# Designing a nanobody against the prolyl isomerase dodo

Our target was dodo, a putative peptidyl-prolyl cis-trans isomerase, and our binder was a nanobody of 118 residues.

Target sequence: MPDAEQLPDGWEKRTSRSTGMSYYLNMYTKESQWDQPTEPAKKAGGGSAGGGDAPDEVHCLHLLVKHKGSRRPSSWREANITRTKEEAQLLLEVYRNKIVQQEATFDELARSYSDCSSAKRGGDLGKFGRGQMQAAFEDAAFKLNVNQLSGIVDSDSGLHIILRKA

Starting nanobody: QVQLVESGGGLVQPGGSLRLSCVDSRSDFSKYGTNWYRQAPGKERELVAALLPGQRAFYADSVKGRFTISRDNAKNTVYLQMRDLKPEDTAVYYCNLLDFRKGRLLPWGQGTQVTVSS

A model of the two together, with the target as the first chain:
Amino acid sequence: MPDAEQLPDGWEKRTSRSTGMSYYLNMYTKESQWDQPTEPAKKAGGGSAGGGDAPDEVHCLHLLVKHKGSRRPSSWREANITRTKEEAQLLLEVYRNKIVQQEATFDELARSYSDCSSAKRGGDLGKFGRGQMQAAFEDAAFKLNVNQLSGIVDSDSGLHIILRKA
Amino acid sequence: QVQLVESGGGLVQPGGSLRLSCVDSRSDFSKYGTNWYRQAPGKERELVAALLPGQRAFYADSVKGRFTISRDNAKNTVYLQMRDLKPEDTAVYYCNLLDFRKGRLLPWGQGTQVTVSS
């Protein structure tokens, strides 16, 4: 019998073809993690934090890809960003896959490709509480468990992926 | 300088099929995302299909189920197989490569015209 009975409902095990490492995808939220889940996958649209009550602060890294529709379509990488939102999504999907498959670290890709000034710190935003970030970003960040990688998050600044460190 | 050359366009009746090709023998396609775009008269260029390294192909909703993107890395060639063509598919089709290391698209080629006459 396949290993499906060993995972709680809503998770899918994936294996990196390049590294052989396993990771786990929440089929509802598209969040990913490397630790084997022990509880059913949480569904989209909930206001609750991941594996427990919402923390007062989180520590996150992020990688931002701006597009021509971003509030400020410029960055340290490009004075005038002309890529479309679809192109930004394609770029970010590749970066996200490299991270989940451990072909590159979040820090490496953020330093090279993030359109945020935090790129020079590997995308590190430090600790922050609620009320300090854009709503869409905050909602996604506070739903993550430690060591979880978000799906693609859409804000006025552009498209993000978020990794919760603490 | 990388030069992408699209080919395979032409005039076709509704319901017909075409296979577009895009070649650049000077590029290592295995390092790039391969994409097809189209631009109809008076409209902005739109993404039609993308094949990203290690991922499933992406298709615009308007072509899903009718178009198939593929590539042959040994020939530095990407293909767009188009079936069940409709008048609204009439456009100039462009391929492009997405350089993930630089986070940029390569320069555009001249494209290939597809005309579906009703």
């Amino acid at each position: 019998m396949p290993d499906a009975e060993q995972l709680p409902d809503g998770w899918e095990k994936r294996t990196s073809r390049s590294t052989g490492m396993s990771y786990y995808l929440n089929m509802y939220t598209k969040e990913s993690q490397w630790d084997q889940p022990t509880e059913p996958a949480k569904k989209a649209g909930g206001g609750s934090a991941g594996g427990g009550d919402a923390p007062d602060e989180v520590h996150c890294l992020h990688l931002l890809v701006k597009h021509k529709g971003s509030r400020r379509p410029s960055s340290w990488r490009e004075a005038n960003i002309t890529r479309t939102k679809e192109e930004a999504q394609l770029l970010l999907e590749v970066y996200r896959n490299k991270i989940v498959q451990q072909e590159a670290t979040f820090d490496e890709l953020a330093r090279s490709y993030s359109d945020c000034s935090s790129a020079k710190r590997g995308g590190d935003l430090g600790k922050f509480g609620r009320g300090q970030m854009q709503a869409a970003f905050e909602d996604a960040a506070f739903k993550l468990n430690v060591n979880q990688l978000s799906g693609i998050v859409d804000s006025d600044s552009g498209l993000h992926i978020i990794l919760r460190k603490a | 300088q990388v030069q992408l050359v699209e080919s395979g366009g032409g005039l076709v009746q509704p319901g017909g099929s075409l296979r577009l090709s895009c070649v650049d023998s000077r590029s290592d396609f295995s390092k790039y995302g391969t994409n097809w775009y189209r631009q109809a008269p008076g409209k902005e260029r739109e993404l039609v299909a993308a094949l990203l390294p290690g991922q499933r192909a992406f298709y615009a909703d308007s072509v899903k189920g009718r178009f198939t993107i593929s590539r042959d890395n040994a020939k530095n060639t990407v293909y767009l197989q188009m079936r069940d063509l409709k008048p609204e598919d009439t456009a100039v089709y462009y391929c492009n490569l997405l350089d993930f290391r630089k986070g940029r698209l390569l320069p555009w080629g001249q494209g290939t015209q597809v005309t579906v006459s009703s």

The site on dodo was a helical surface carrying hydrophobic L90, L91 and V94, aromatic Y95 and Y113, and polar E86, E87, E93, N97 and K98. Loop residues K68, R77, E78 and R83 bordered it. The nanobody approached with its CDR2 and CDR3 loops and part of its framework. Numbering runs sequentially along each chain, without an antibody scheme.

Every structure and every statement about binding here came from computation, not experiment. Each trial was made on the best design so far, the working design, and compared with it.

Trial 1. We begin in CDR3 with R104E, which sent computed binding down. The nanobody's R104 had sat near the target's R77, positive beside positive, so glutamate might have seemed a natural fit. Yet the variant could not be placed reliably on the target, and the old contacts did not explain why.

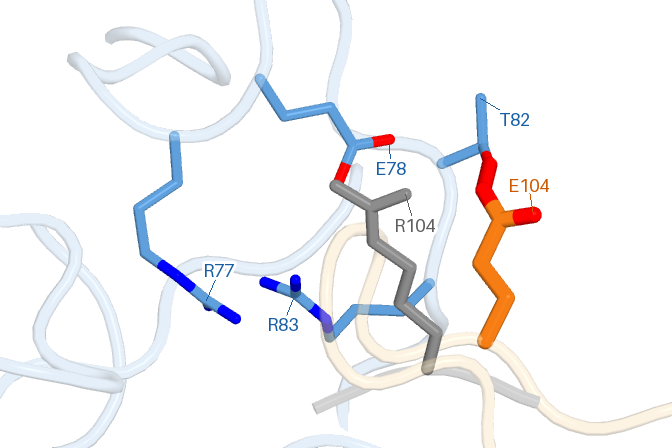
R104E near target R77, E78 and R83, with the old side chain gray, the new one orange and target residues blue. In every panel, a dashed line is a polar contact in that particular model; the discussion ignores those that don't recur across predictions.

Trial 2. With F100K, also in CDR3, computed binding fell. The phenylalanine had rested against target V94, its backbone hydrogen-bonding to Y95 and Y113. The lysine variant had no dependable model, but a flexible, charged chain was probably a poor replacement for a ring on this hydrophobic patch.

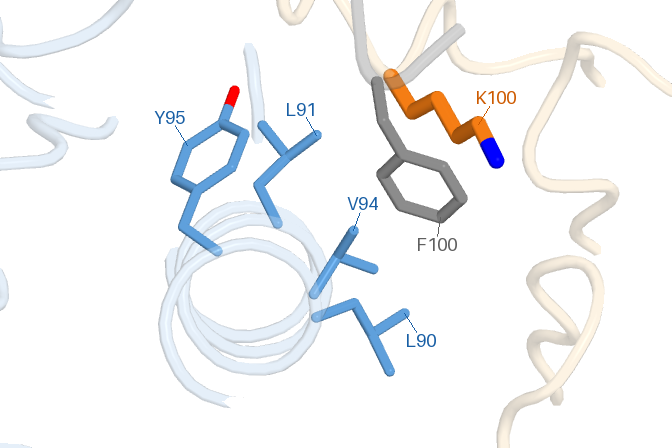
F100K beside target L90, L91, V94 and Y95.

Trial 3. G103Y in CDR3 lowered computed binding. The glycine had only grazed target R77, R83, L91, Y95 and Y113, and with tyrosine the docking became uncertain. Perhaps so enclosed a spot had no room for a side chain, or the loop needed glycine's backbone freedom.

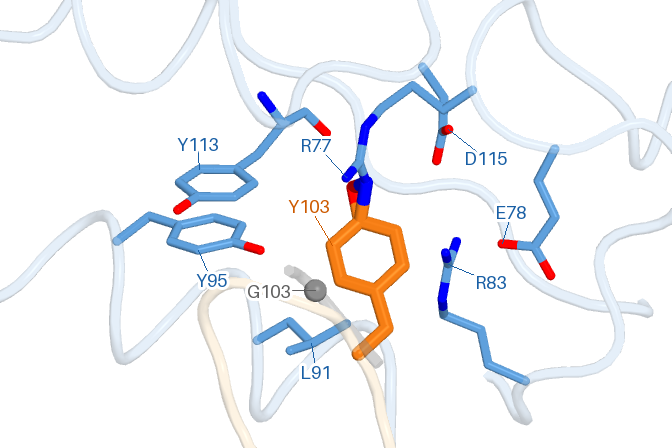
G103Y among target R77, R83, L91, Y95 and Y113.

Trial 4. Turning to CDR2, A50L took computed binding down. The alanine's methyl group had already reached target L90, so leucine may have crowded a snug fit, though the resulting model was too doubtful to confirm that.

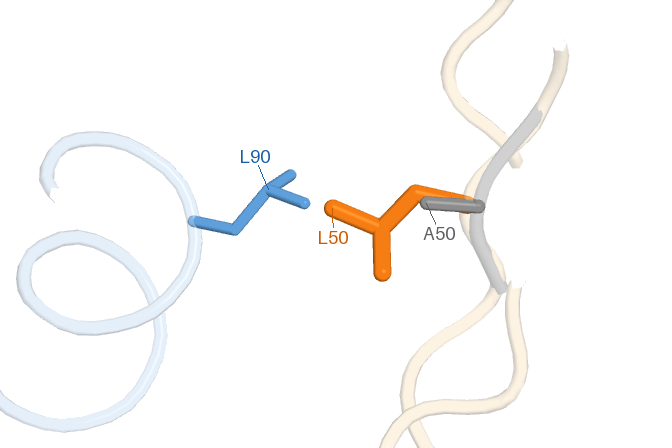
A50L next to target L90, with the variant laid onto the earlier design's pose.

Trial 5. After L98Q in CDR3, computed binding dropped. The leucine had nestled against target L90 and L91, and without it no convincing complex emerged. A polar amide presumably suited those oily side chains less well.

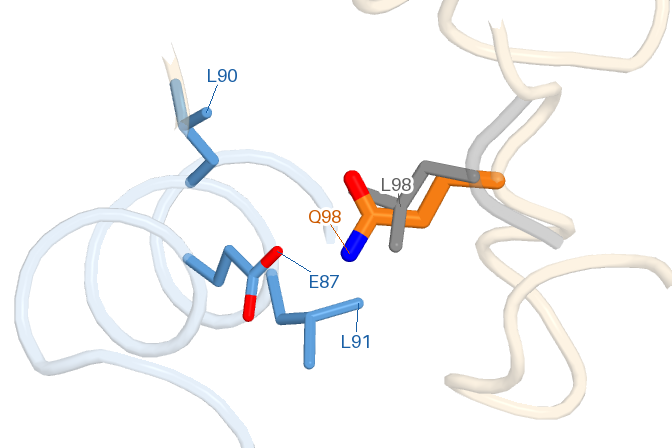
L98Q facing target E87, L90 and L91.

Trial 6. D28L and S30R in CDR1, together with A57T in CDR2, sent computed binding sharply up. None of these positions held a lasting contact with the target, before or after, but things changed elsewhere. The nanobody's R56 gained a hydrogen bond to the backbone of target E93 and leaned on N97, while its F58 settled against L90. Meanwhile, nanobody Q55 gave up its own bond to E93, L47 left target E86, and L52 left V94. The effect was apparently indirect, and no single substitution could take the credit. All three entered the working design.

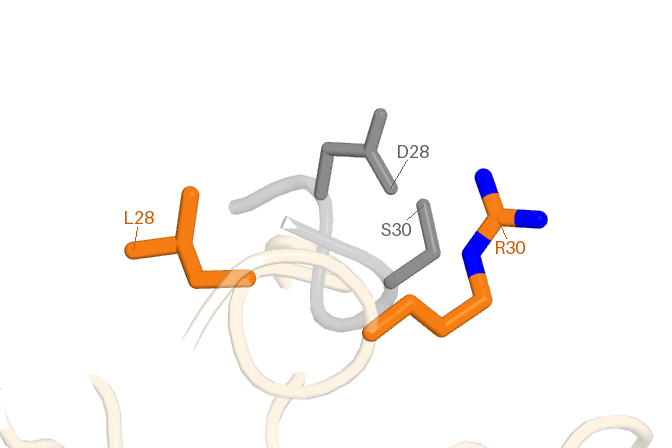
D28L and S30R, with no target residue close enough to draw.

Trial 7. L52F in CDR2, with R101M and R104N in CDR3, brought computed binding steeply down. In the working design, L52 lay against target L90, R101 touched Y113 and bonded through its backbone to R77, and R104 now formed a salt bridge with E78. The variant's position was unreliable. Lost charge pairing or crowding at L90 could have contributed, but the trial did not separate them.

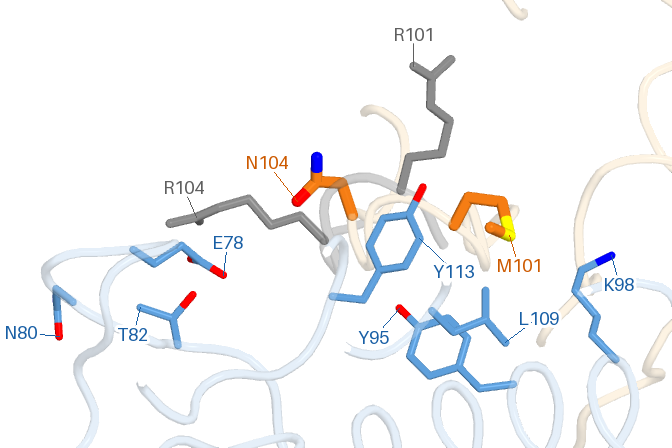
R101M and R104N near target E78, Y95, K98 and Y113.

Trial 8. P53V in CDR2 caused a large fall in computed binding. The proline had merely brushed target V94, too little to explain the result, and the variant gave no trustworthy arrangement. One plausible reading is that proline's rigid ring held the loop in shape.

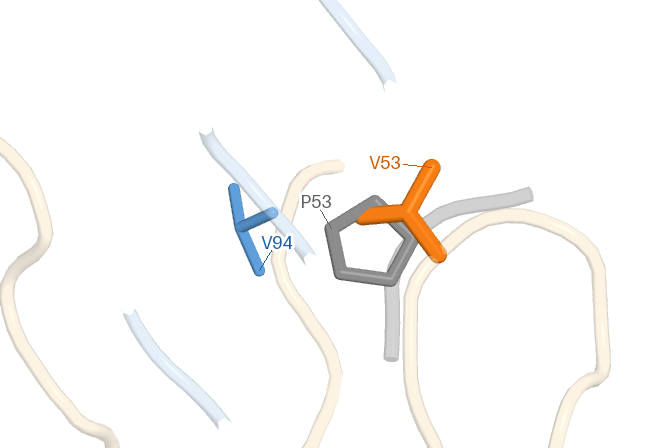
P53V beside target V94.

Trial 9. Back in CDR3, F100W raised computed binding. Phenylalanine had covered target V94 and Y95. Tryptophan kept those contacts and the backbone hydrogen bond to Y95, and reached on to K98 and Y113, although nanobody R101 lost its packing against Y113. The broader ring seemed to fill this patch better, where lysine had fared poorly. W100 was carried forward.

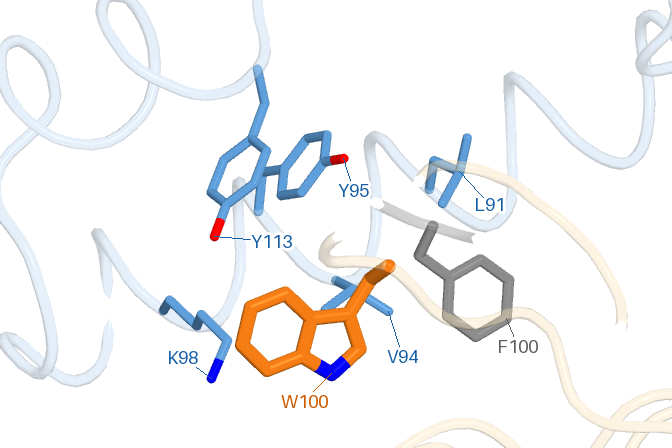
F100W against target V94, Y95, K98 and Y113.

Trial 10. With L98H, D99I and R101W, all in CDR3, computed binding went far down. L98 had been seated against target E87, L90 and L91, D99 had scarcely met L91, and the R101 backbone had bonded to R77. No credible docking remained. A polar histidine among leucines echoed trial 5, but either companion substitution could also have mattered.

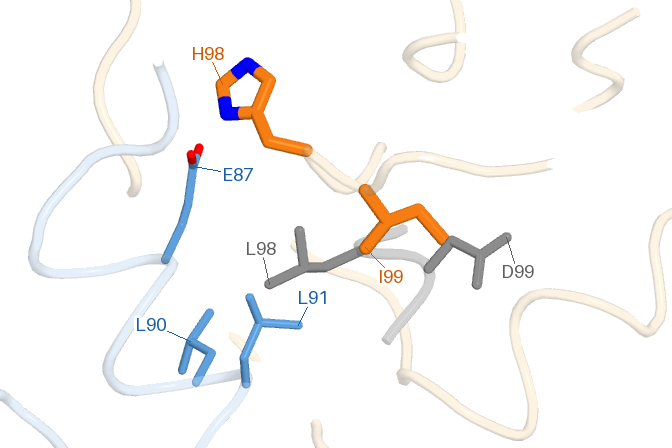
L98H and D99I near target E87, L90 and L91, with the variant laid onto the earlier design's pose.

Trial 11. G54D in CDR2 moved computed binding up. Glycine had hardly reached target N97, whereas aspartate both rested against it and hydrogen-bonded to it. The nanobody's F58 also gained contact with target E93. A short carboxylate is a good acceptor for an asparagine's amide, which likely helped. D54 joined the working design.

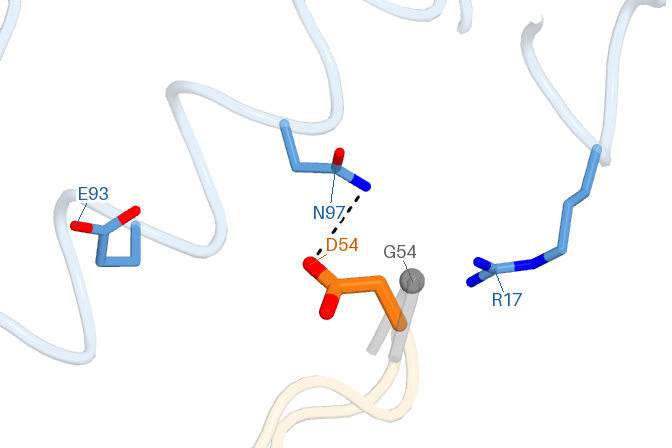
G54D near target R17, E93 and N97.

Trial 12. Computed binding went down with L98F in CDR3. Like leucine, the phenylalanine lay against target E87 and L91, and it added R83. More contact, then, was no guarantee of improvement. Taken with glutamine's result, this suggested that the position needed leucine's shape as well as its hydrophobicity.

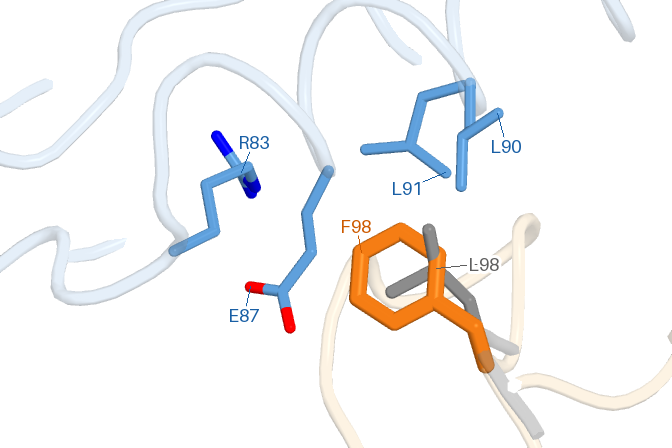
L98F among target R83, E87, L90 and L91.

Trial 13. F58V in CDR2, with L98F and L105I in CDR3, drove computed binding a long way down. The smaller V58 kept target L90 but lost E93. F98 met L90 and L91 instead of E87 and L91, and I105 pressed on E87, which leucine had only skimmed. Nanobody R56 also took up packing against target N97 as D54 lost it. The drop exceeded that for L98F alone, so the other changes probably added to the cost.

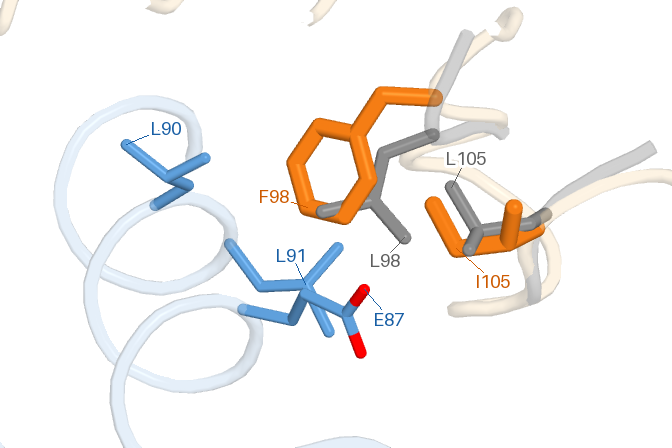
L98F and L105I facing target E87, L90 and L91.

Trial 14. For D99F, R101F and L105I, all in CDR3, computed binding fell heavily. The nanobody shifted on the target. F99 now lay on target V94, K98 and Y113, the patch W100 had occupied. F101 lost the backbone bond to R77 and just grazed Y113, and I105 drifted from E87. Nanobody F58 gained E86 and G103 bonded to R77, but CDR2 lost A50's packing on L90, D54's on N97 and R56's bond to the E93 backbone. The new contacts apparently did not repay those losses.

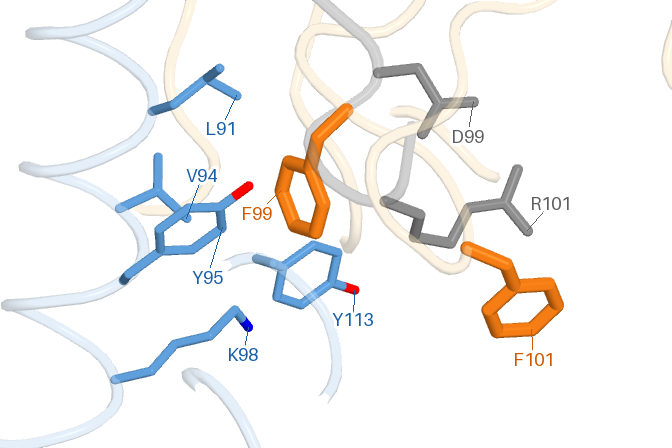
D99F and R101F near target V94, Y95, K98 and Y113.

Trial 15. L52P, D54G and R56Q, all in CDR2, reduced computed binding. P52 kept only a faint touch on target L90, and G54 gave up the hydrogen bond to N97. Neutral Q56 lost arginine's salt bridge, packing and backbone hydrogen bond with E93, while nanobody F58 came away from L90 and E93. The loop seemed to loosen as a whole, and reversing G54D was consistent with part of the loss.

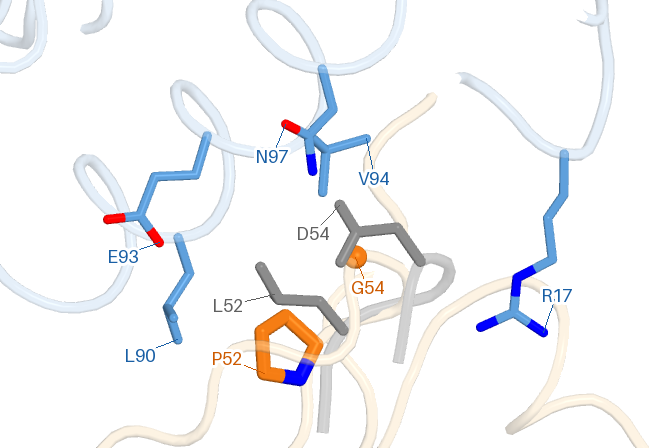
L52P and D54G near target L90, E93, V94 and N97.

Trial 16. L52I in CDR2, with L98Y and G103N in CDR3, pushed computed binding strongly down. L52 had touched target L90, L98 had touched E87 and L91, and the G103 backbone had hydrogen-bonded to R83. The variant could not be positioned with any certainty. Positions 98 and 103 had each resisted change on their own, so both were suspects.

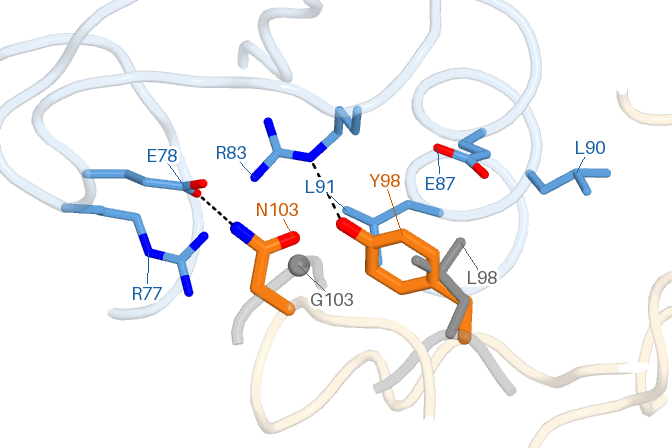
G103N and L98Y near target R77, R83, E87 and L91.

Trial 17. Q55G in CDR2 left computed binding about level. Neither glutamine nor glycine made a persistent target contact, so this side chain appeared dispensable here. The working design kept Q55.

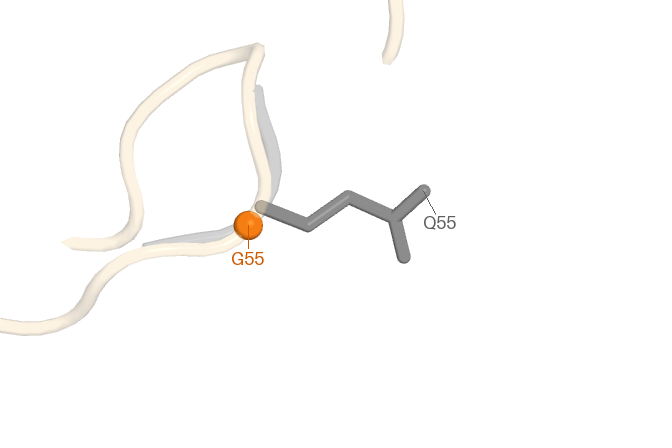
Q55G, with no target residue close enough to draw.

The best design overall was the one from trial 11, carrying D28L, S30R, G54D, A57T and F100W. Its computed binding was far above that of the start, and its interface was predicted with confidence.

Final nanobody: QVQLVESGGGLVQPGGSLRLSCVDSRSLFRKYGTNWYRQAPGKERELVAALLPDQRTFYADSVKGRFTISRDNAKNTVYLQMRDLKPEDTAVYYCNLLDWRKGRLLPWGQGTQVTVSS

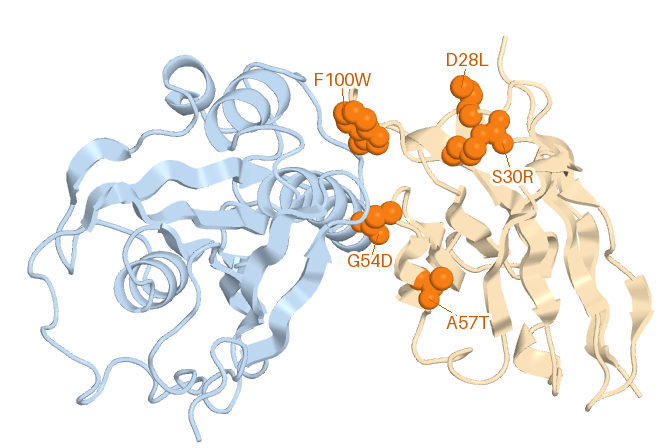
The whole final complex, with the target pale blue, the nanobody pale orange and the side chains that differ from the start as orange spheres.

So what did this target want? The predictions favored close hydrophobic cover for its helical surface: a broad aromatic at nanobody position 100 over V94, Y95, K98 and Y113, leucine at 98 against E87 and L91, and small A50 alongside L52 and F58 on L90. Around that core, the favored design had matched polar partners, with nanobody D54 meeting N97, R56 meeting E93, R104 meeting E78 and framework Y37 meeting E87. The backbones of R101 and G103 held the target's R77 and R83. Of these polar pairings, only D54's was tested as a lone gain. The substitutions at 28, 30 and 57 were favored as a group, despite lying off the interface.

The predictions argued against lysine at 100, glutamate at 104, polar or aromatic replacements at 98, added bulk at 50 or 103, and valine for the proline at 53. They favored extending a contact where there seemed to be room, while preserving the residues that probably shaped the loops.